The starting design is an 83-residue helical minibinder that lays its first and third helices against a blue light sensor protein from Stenotrophomonas. No experiment backs the structures or binding outcomes described here; all are computed predictions.

Target sequence: MPLRAIAYASEAIPGLSMDHVDDLSRGAARFNLEAGVTGVLLYDGHRFLQYIEGPEDSINVVYSRILGARSHCELLELGRGRVSGRFFPYWSMRLLWTDPADIRSVARGNWSGLSRGGALRQLGQVVAPHLA

Starting binder sequence: MTAKQKLGTELMNLIFDMSEELADLIEAGLDEAGFRRFIDEASRRMQALIDKYAPGDEDIARKFERIKRAFLREFRRVFRDSQ

Modelled complex:
Amino acid sequence: MPLRAIAYASEAIPGLSMDHVDDLSRGAARFNLEAGVTGVLLYDGHRFLQYIEGPEDSINVVYSRILGARSHCELLELGRGRVSGRFFPYWSMRLLWTDPADIRSVARGNWSGLSRGGALRQLGQVVAPHLA
Amino acid sequence: MTAKQKLGTELMNLIFDMSEELADLIEAGLDEAGFRRFIDEASRRMQALIDKYAPGDEDIARKFERIKRAFLREFRRVFRDSQ
Repeated sequence: MPLRAIAYASEAIPGLSMDHVDDLSRGAARFNLEAGVTGVLLYDGHRFLQYIEGPEDSINVVYSRILGARSHCELLELGRGRVSGRFFPYWSMRLLWTDPADIRSVARGNWSGLSRGGALRQLGQVVAPHLA
Repeated sequence: MTAKQKLGTELMNLIFDMSEELADLIEAGLDEAGFRRFIDEASRRMQALIDKYAPGDEDIARKFERIKRAFLREFRRVFRDSQ
């Protein structure tokens, strides 16, 4: 079964507390686990960047929920497409608190074709020090 | 960087490099015997990094060995899907 992936960046709504972000992340992780979706969510206190991967139907459902979420606005889709394998198979959704420079760097990366040498590798580098 | 952070960084670099290598090998006609050599090498290299950075730390080793196993399963899935 072919896997699909989507990445986006967005702006958090004003006044979103740390506890609220943690709750959203846990809810997303629970839903994504049941849907067979894996991925990473970066948050710098102002912006989100998220990468999700999984079966096409599951990705469509999860992304529809993301588009409708009231916790963020100004969503910019960075890329979508087929992937041959999962890049983050060990997390249904991992929230990472990052520096704003990390989100800027990854968002500006090459998301064309979701290639392993492009923005996904940059995302992997941001994630890597926090793997365990 | 701490040893744990260095391990994470080097492990992710290795995984991304080997994912790219696997895709190239599959495009070139990788067969079962070739894949077995690939997966054994991937396992050895990942374990060597874990052993290098987490000597005697059972908690860190266990966590990263779970990550290693997840990627090895994913490599197997990618190969199977290509056949």

Residues numbered 84 and above belong to the target, and lower numbers belong to the binder unless stated otherwise. On binder helix 1, Met12 rests against target Gly124, Ala128 and Leu131, and Phe16 against Phe87, Leu120, Arg121 and Gly124. Around them, Asp17 forms a salt bridge with Arg121, Asn13 hydrogen-bonds to Gln125, Gln5 leans on Pro129, and Lys4 bonds to the backbone of Ala132.

Binder helix 3 runs from the target's C-terminal tail across a neighboring loop. Lys63 and Phe64 meet the tail, Ile67 spans Leu131 and Tyr90, and Phe71 covers Phe87, Pro89 and Tyr90. Glu74 lies along Gly85 and Arg86.

The first mutant, Ile67Val, trims a methyl group from the helix 3 side chain lying against target Tyr90 and Leu131. The predicted summary for Ile67Val is a neutral change. Valine keeps both partners and also meets Ala132, which suggests that a slightly smaller branched side chain can cover this patch. The starting design remains the parent sequence.

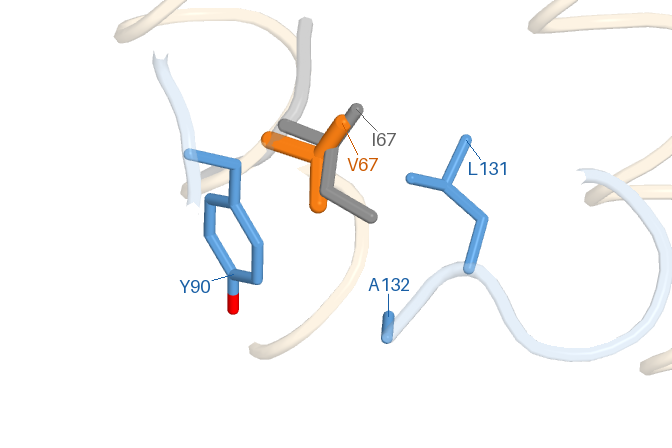
Ile67Val beside target Tyr90, Leu131 and Ala132, with the old side chain gray, the new one orange and target residues blue. Throughout, dashed lines are the polar contacts of just the one model drawn; the discussion ignores those that don't recur across predictions.

Ala23Glu places an acid on helix 1 where alanine only grazes target Arg116. Here is the call for Ala23Glu: predicted binding is up. Glu23 forms a salt bridge with Arg116 and a hydrogen bond to Ser84, both in target loops. Its length and negative charge probably let it engage polar groups that a methyl cannot use. Glu23 enters the parent sequence.

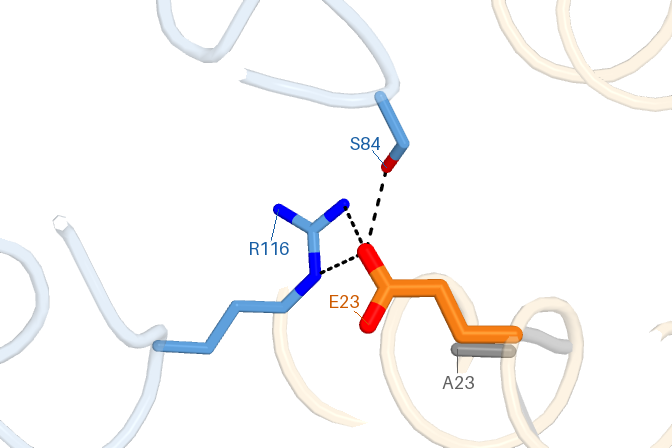
Ala23Glu with target Ser84 and Arg116.

Asp17Lys/Glu74Pro replaces two acids. Asp17 pairs with target Arg121, while Glu74 touches Arg86 and Pro89 and hydrogen-bonds to the Arg86 backbone. The entry for this mutant lists its predicted effect on binding as strongly unfavorable. No reliable bound arrangement emerges, so there are no new contacts to read. Lysine may be repelled by Arg121 and proline may distort helix 3, but their effects cannot be separated. Neither is kept.

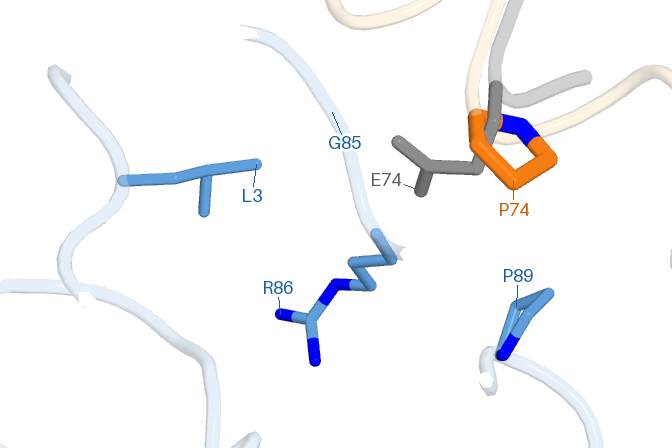
Glu74Pro with target Leu3, Gly85, Arg86 and Pro89.

Ile67Ala/Val78Ala shortens two side chains on helix 3. In the parent sequence, Ile67 contacts target Tyr90, Leu131 and Ala132, and Val78 brushes Ser84 and Gly85. The mutant behaves in the model as a severely compromised binder. Ala67 reaches only Tyr90, and Ala78 just skims Ser84. Lost hydrophobic contact with the target's tail is a plausible cause, although the smaller residue at 78 may contribute. The parent sequence stands.

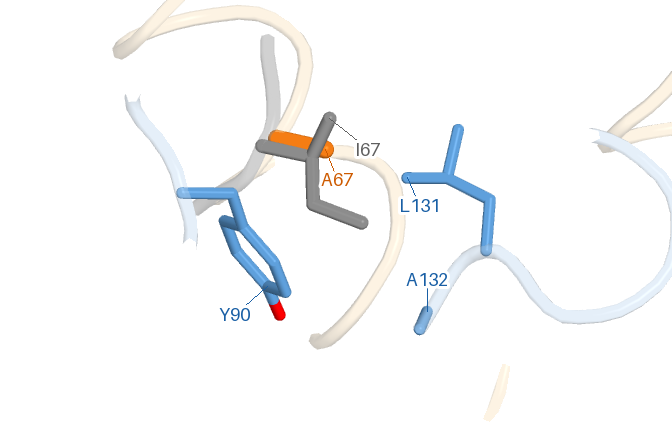
Ile67Ala with target Tyr90, Leu131 and Ala132.

Thr9Ser/Ile67Leu alters a helix 1 threonine in faint contact with target Gln125, Ala128 and Pro129, and moves the branch point of the side chain facing Tyr90, Leu131 and Ala132. The computed summary for this pair is a setback. Ser9 hydrogen-bonds to Gln125 and Leu67 keeps the isoleucine's partners, but binder Gln5 leaves Pro129. Leucine may fit the same neighbors less comfortably, or serine may unsettle the start of helix 1. Both mutations are dropped.

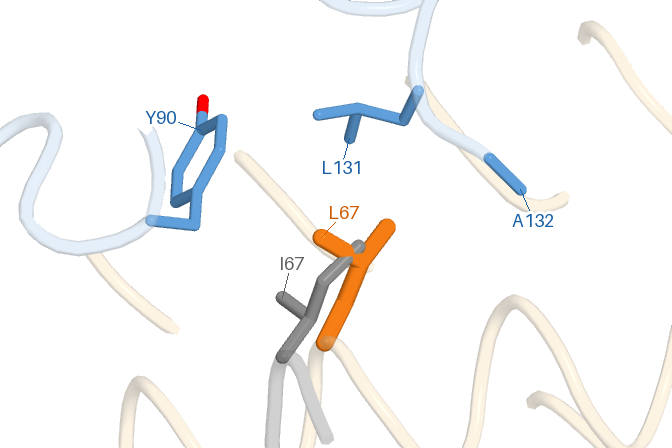
Ile67Leu with target Tyr90, Leu131 and Ala132.

Asn13Tyr/Val78Ser changes the asparagine that hydrogen-bonds to target Gln125 and the valine at the edge of Ser84 and Gly85. The call here is that predicted binding is sharply down. Tyr13 rests on Gln125 without the hydrogen bond, Ser78 bonds to the Ser84 backbone, and binder Ala70 meets Pro89. The lost Gln125 bond may matter. However, both mutants that replace Val78 fare badly, so its nonpolar bulk could matter too. The parent sequence is unchanged.

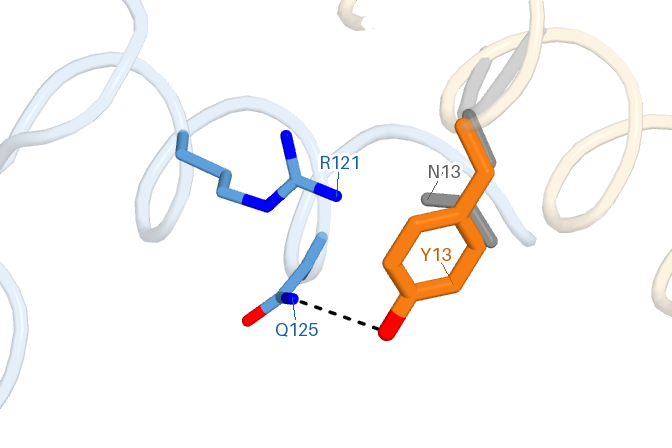
Asn13Tyr with target Arg121 and Gln125.

Lys63Pro/Ile67Val puts proline in place of a lysine resting on target Ala132, and shortens the isoleucine against Tyr90, Leu131 and Ala132. Its entry lists the expected effect on binding as null. Pro63 lightly touches Tyr90 and Ala132, Val67 holds Tyr90 and Leu131, and binder Leu11 gains contact with Leu131. Proline often disrupts helices, but may be tolerated because it sits early in helix 3. Neither mutation is carried forward.

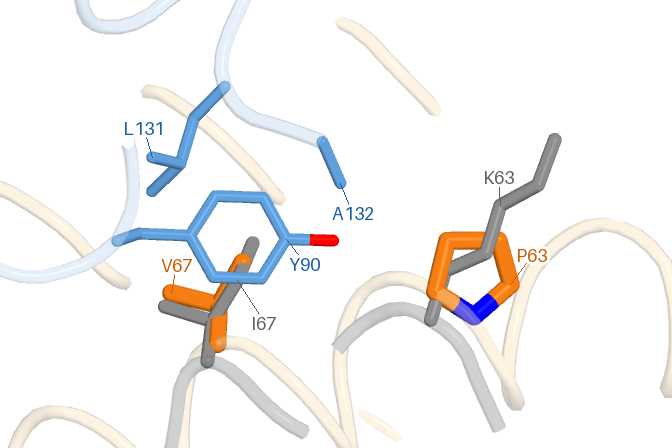
Lys63Pro and Ile67Val with target Tyr90, Leu131 and Ala132.

Asp57Asn/Phe71Tyr neutralizes a loop residue with no lasting target contact and adds a hydroxyl to the ring covering target Phe87, Pro89 and Tyr90. This mutant is predicted to behave as an improved binder. Tyr71 stays against Phe87 and Pro89 and hydrogen-bonds to the Phe87 backbone, while binder Arg66 picks up Tyr90. Loops often leave backbone groups free for bonding, so the hydroxyl is a likely contributor, though it is not tested apart from Asn57. Both mutations join the parent sequence.

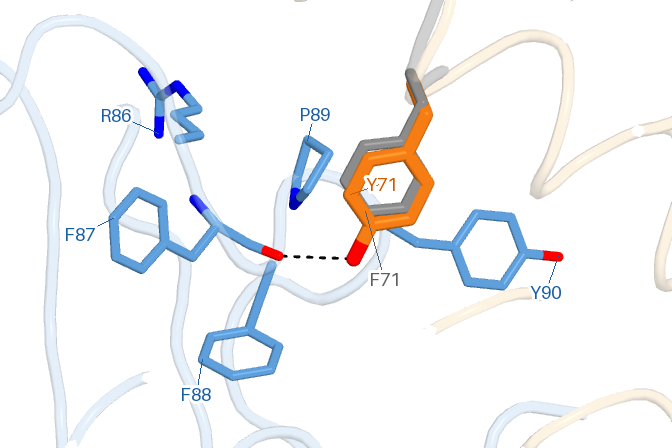
Phe71Tyr with target Arg86, Phe87, Phe88, Pro89 and Tyr90.

Glu20Asp/Ile67Trp shortens a helix 1 acid that skirts target Arg116 and Arg121, and enlarges the residue against Tyr90, Leu131 and Ala132. In summary, the prediction is a large setback. Asp20 contacts Arg116 and forms a salt bridge with Arg121, while Trp67 spreads over Phe88, Pro89, Tyr90, Trp91 and Leu131. Binder Lys4 loses its bond to Ala132. The bulky indole may displace the target's tail, though Asp20 could share responsibility. Despite its broader contacts, the pair is set aside.

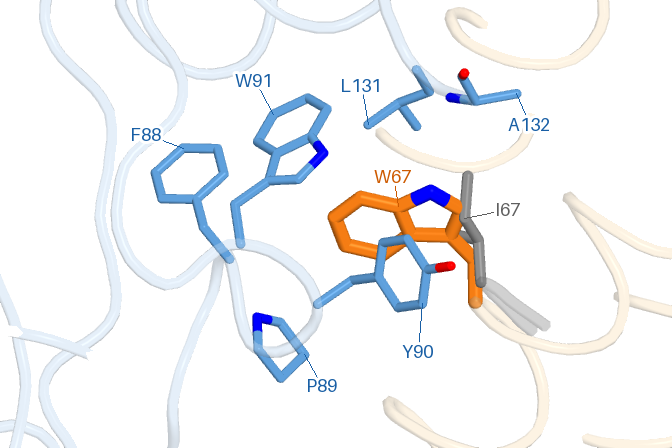
Ile67Trp with target Phe88, Pro89, Tyr90, Trp91, Leu131 and Ala132.

Phe16Tyr/Asp17Glu modifies the ring lying on target Phe87, Leu120, Arg121 and Gly124, along with the adjacent acid that pairs with Arg121. Here the call is that computed binding is flat. Tyr16 now lies against Arg116, Gly117 and Arg121, Glu17 has no persistent partner, and binder Tyr71 loses its packing against Phe87. The contacts do not explain why these losses cost so little, but the salt bridge from position 17 appears dispensable in this setting. Phe16 and Asp17 stay.

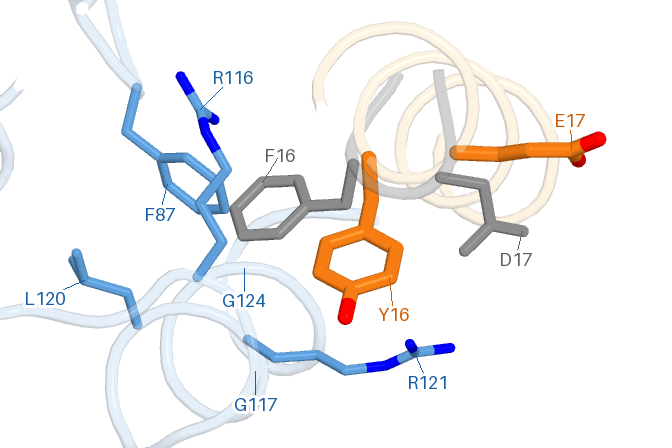
Phe16Tyr and Asp17Glu with target Phe87, Arg116, Gly117, Leu120, Arg121 and Gly124.

Ser19Ala/Arg66Glu removes a helix 1 hydroxyl beside target Arg116 and reverses the charge of the helix 3 residue resting on Tyr90. The entry for this pair lists its modelled effect on binding as favorable. Ala19 still touches Arg116, and Glu66 both rests on Tyr90 and hydrogen-bonds to it, although binder Phe16 loses Leu120. A carboxylate is a good acceptor for a tyrosine hydroxyl, and alanine favors a helix, so either mutation could help. Both pass into the parent sequence.

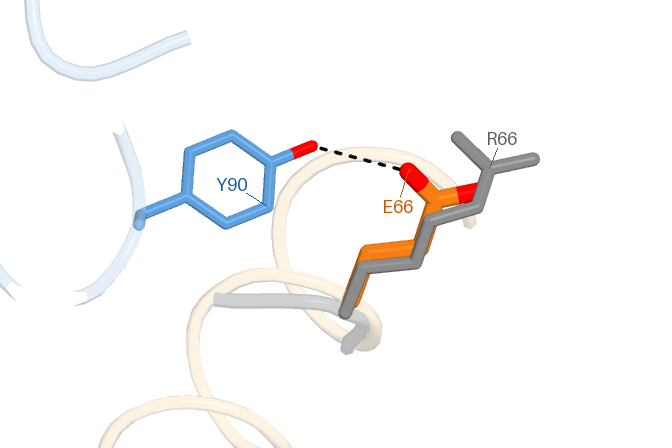
Arg66Glu with target Tyr90.

Asp17Lys/Lys63Met reverses the charge paired with target Arg121 and replaces a lysine now only glancing off Tyr90 and Ala132. The mutant behaves as a badly compromised binder in the prediction. Its placement on the target is too uncertain to assign contacts. Both mutants carrying Lys17 end this way, whereas position 63 has tolerated even proline. Repulsion from Arg121 is therefore the likelier cause, though Lys17 is never tested alone. The parent sequence is retained.

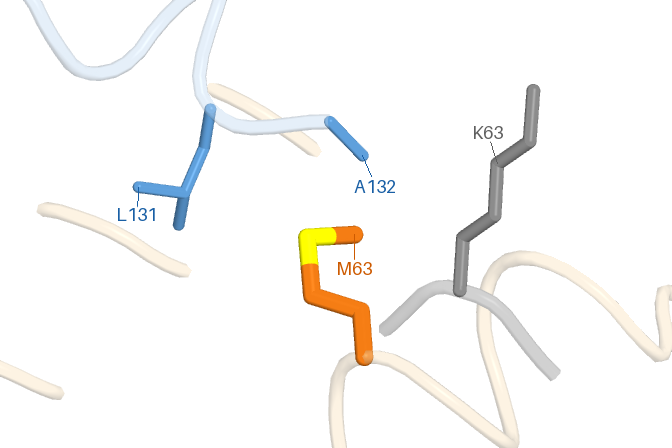
Lys63Met with target Leu131 and Ala132, the mutant superimposed on the earlier design's pose.

Lys63Gln puts a neutral amide at the same site on the fringe of target Tyr90 and Ala132. The summary for Lys63Gln is a neutral change in predicted binding. Gln63 settles against Ala132, binder Phe16 regains Gly124, and Glu20 forms a salt bridge with Arg121. These additions bring no clear benefit, and the charge at 63 seems to matter little. Lys63 stays.

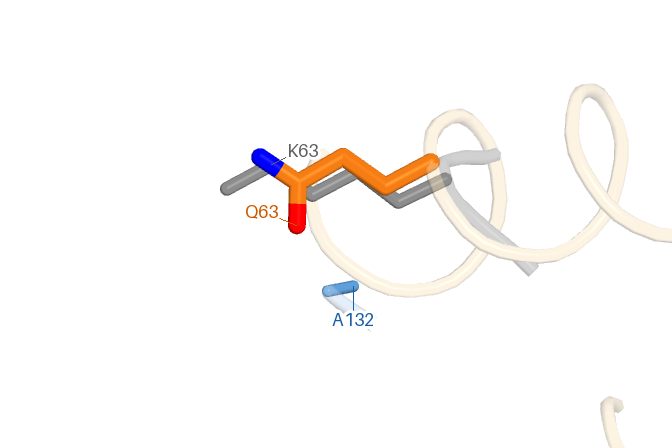
Lys63Gln with target Ala132.

Ile15Val/Lys63Gln repeats that substitution near target Tyr90 and Ala132 and also trims a helix 1 isoleucine that has no regular target partner. The call for this mutant is that expected binding is flat. Gln63 again meets Ala132 and Glu20 again pairs with Arg121. Binder Ile67 gains Trp91, while Tyr71 gives up its packing against Phe87. The gains and loss may offset one another, and neither mutation is adopted.

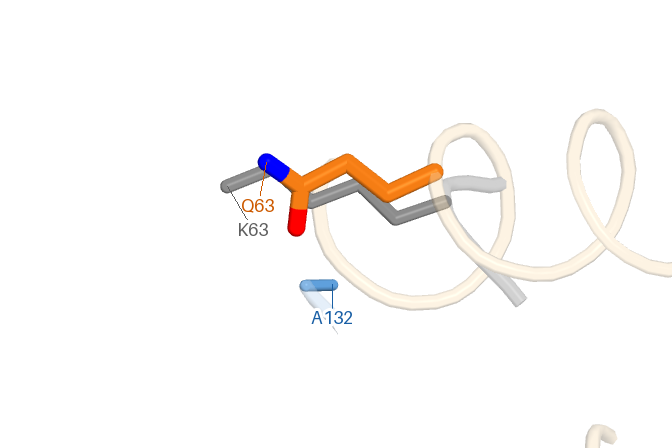
Lys63Gln, from the double mutant, with target Ala132.

Ile67Leu, now alone, exchanges the isoleucine against target Tyr90, Leu131 and Ala132 for its isomer. Its entry lists the predicted effect on binding as unfavorable. Leu67 holds Tyr90 and Leu131 but not Ala132, and binder Met12 loses a contact with Phe88. Leucine has now fared worse in two backgrounds while valine has been neutral in two, suggesting that this site prefers branching at the beta carbon, next to the backbone. Ile67 is retained.

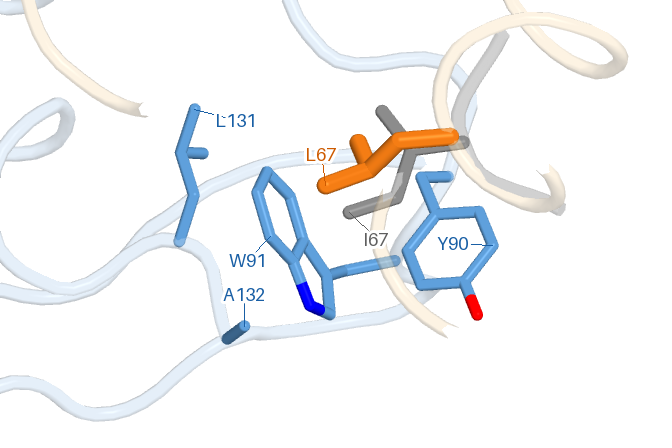
Ile67Leu with target Tyr90, Trp91, Leu131 and Ala132.

Phe35Leu replaces a ring on helix 2 that makes no sustained contact with the target. In the model, the mutant behaves as a binder equivalent to the parent sequence. Leu35 also stays clear of the target, and binder Phe16 picks up Gly124. A smaller hydrophobic residue probably serves about as well this far from the interface. Phe35 remains.

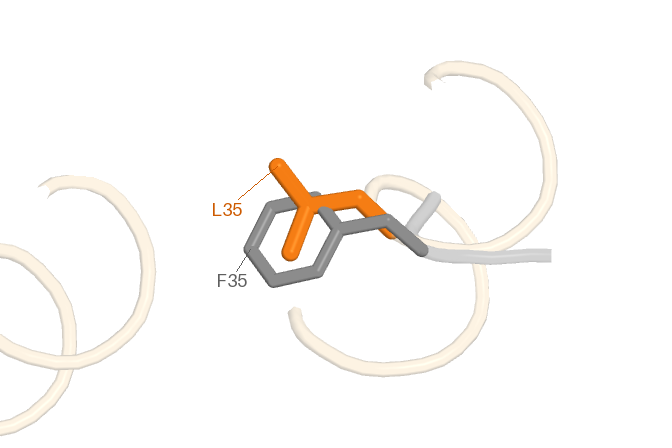
Phe35Leu, with no target residue near enough to draw.

Phe16Trp/Glu66Trp installs tryptophan where Phe16 meets target Phe87 and Arg121, and where Glu66 rests on and bonds to Tyr90. The computed summary is a major setback. Trp16 bonds to the Phe87 backbone and contacts Phe87, Arg116, Leu120, Arg121 and Gly124. Trp66 merely brushes target Leu33, Pro89, Tyr90 and Trp91. Binder Glu23 gains packing against Ser84, while Tyr71 loses it against Phe87. The missing Tyr90 bond, or Trp16 crowding Tyr71 away from Phe87, could explain the decline. Neither mutation is kept.

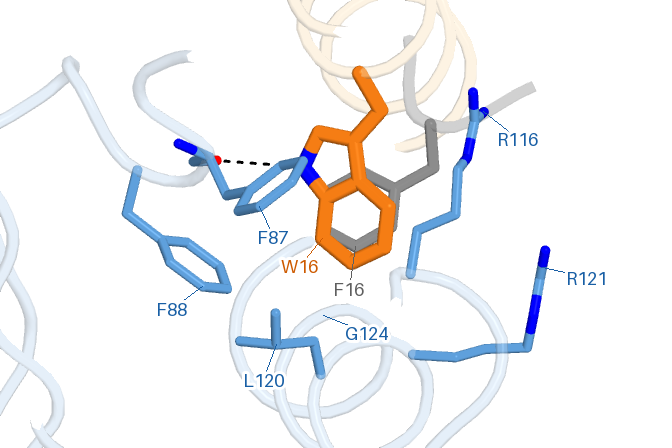
Phe16Trp with target Phe87, Phe88, Arg116, Leu120, Arg121 and Gly124.

Arg77Phe replaces a helix 3 arginine that lies against target Leu3, on a strand, and hydrogen-bonds to the Ser84 backbone. Here is the call for Arg77Phe: modelled binding is far down. Phe77 meets target Met1 instead, and the binder shifts position. Met12 gains Val127 and Ile15 gains Phe87 and Pro89, but Gln5 leaves Pro129, Phe64 leaves Leu131, and Glu23 loses its bond to Ser84. Arginine probably anchors this end of the interface through hydrogen bonding that a phenyl ring cannot supply. Arg77 stays.

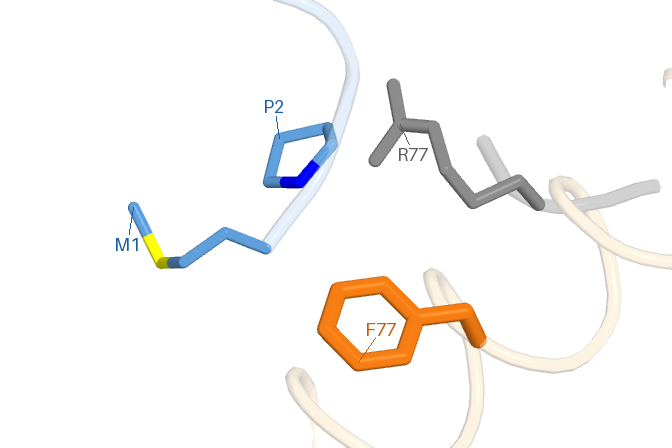
Arg77Phe with target Met1 and Pro2, the old binder superimposed on the new pose.

Glu66Lys/Glu74Lys reverses two charges on helix 3. Glu66 bonds to target Tyr90, while Glu74 lies along Gly85, Arg86 and Pro89 and bonds to the Arg86 backbone. The entry lists the predicted effect on binding as strongly unfavorable. Lys66 is left with a backbone hydrogen bond to Tyr90, and Lys74 keeps the old contacts apart from Pro89. Binder Met12 loses Phe88, although Phe16 gains Leu120 and Gly124 and Glu20 pairs with Arg121. Positive charge beside Arg86 and reduced contact with Tyr90 are both plausible causes. The pair is dropped.

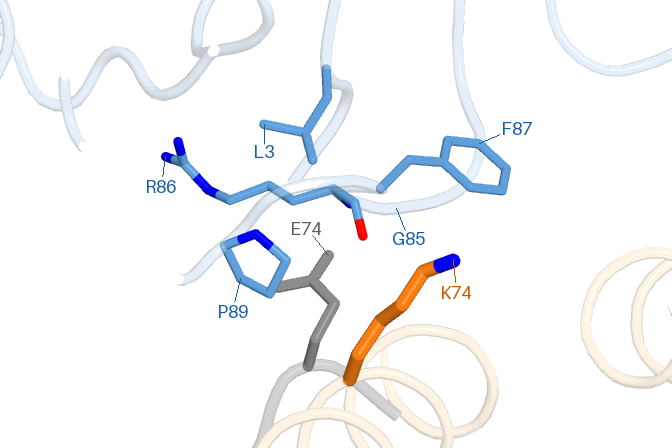
Glu74Lys with target Leu3, Gly85, Arg86, Phe87 and Pro89.

The best design overall carries Ser19Ala/Ala23Glu/Asp57Asn/Arg66Glu/Phe71Tyr. It is predicted to bind far better than the starting design, and its interface is modelled with confidence.

Final binder sequence: MTAKQKLGTELMNLIFDMAEELEDLIEAGLDEAGFRRFIDEASRRMQALIDKYAPGNEDIARKFEEIKRAYLREFRRVFRDSQ

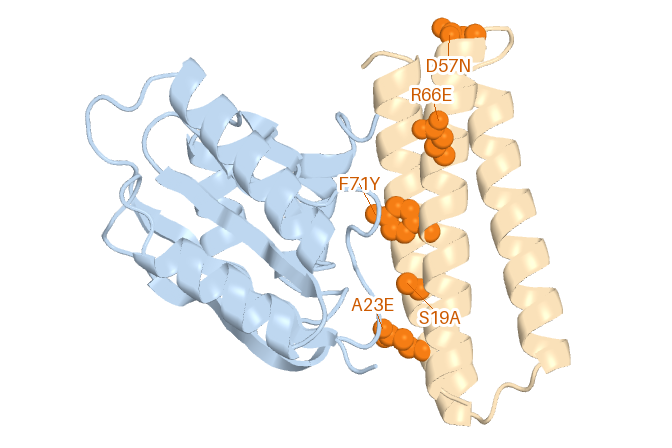
The whole final complex, with the target pale blue, the binder pale orange and side chains that differ from the start shown as orange spheres.

Against this target, the predictions favor a closely fitted hydrophobic center. Binder Leu11, Met12, Phe16, Phe64, Ile67 and Tyr71 cover the target's loop from Phe87 to Tyr90, its last helix and its tail. Position 67 does best with a medium, beta-branched side chain, either isoleucine or valine. At 71 the favored design has tyrosine, whose ring packs against the loop while it bonds to the backbone. Position 16 accepts phenylalanine or, alongside Glu17, tyrosine.

Around that center, the predictions favor polar side chains matched to their local partners. Single mutations give the clearest support to Glu23, facing target Arg116 and Ser84, and to Arg77, bonded to the Ser84 backbone. Paired mutations suggest keeping acids at 17 near Arg121, at 66 by Tyr90 and at 74 by Arg86, together with Asn13, Ala19 and Val78. Positions 15, 35 and 63 appear more forgiving.

The predictions argue against leucine at 67 and phenylalanine at 77. With less certainty, because the mutations come in pairs, they also disfavor lysine at 17, 66 or 74, proline at 74, alanine at 67, and tryptophan at 16, 66 or 67. Extra contacts alone are a poor guide to predicted binding: each improvement here comes with a new hydrogen bond or salt bridge to a target loop, while the hydrophobic center stays largely intact.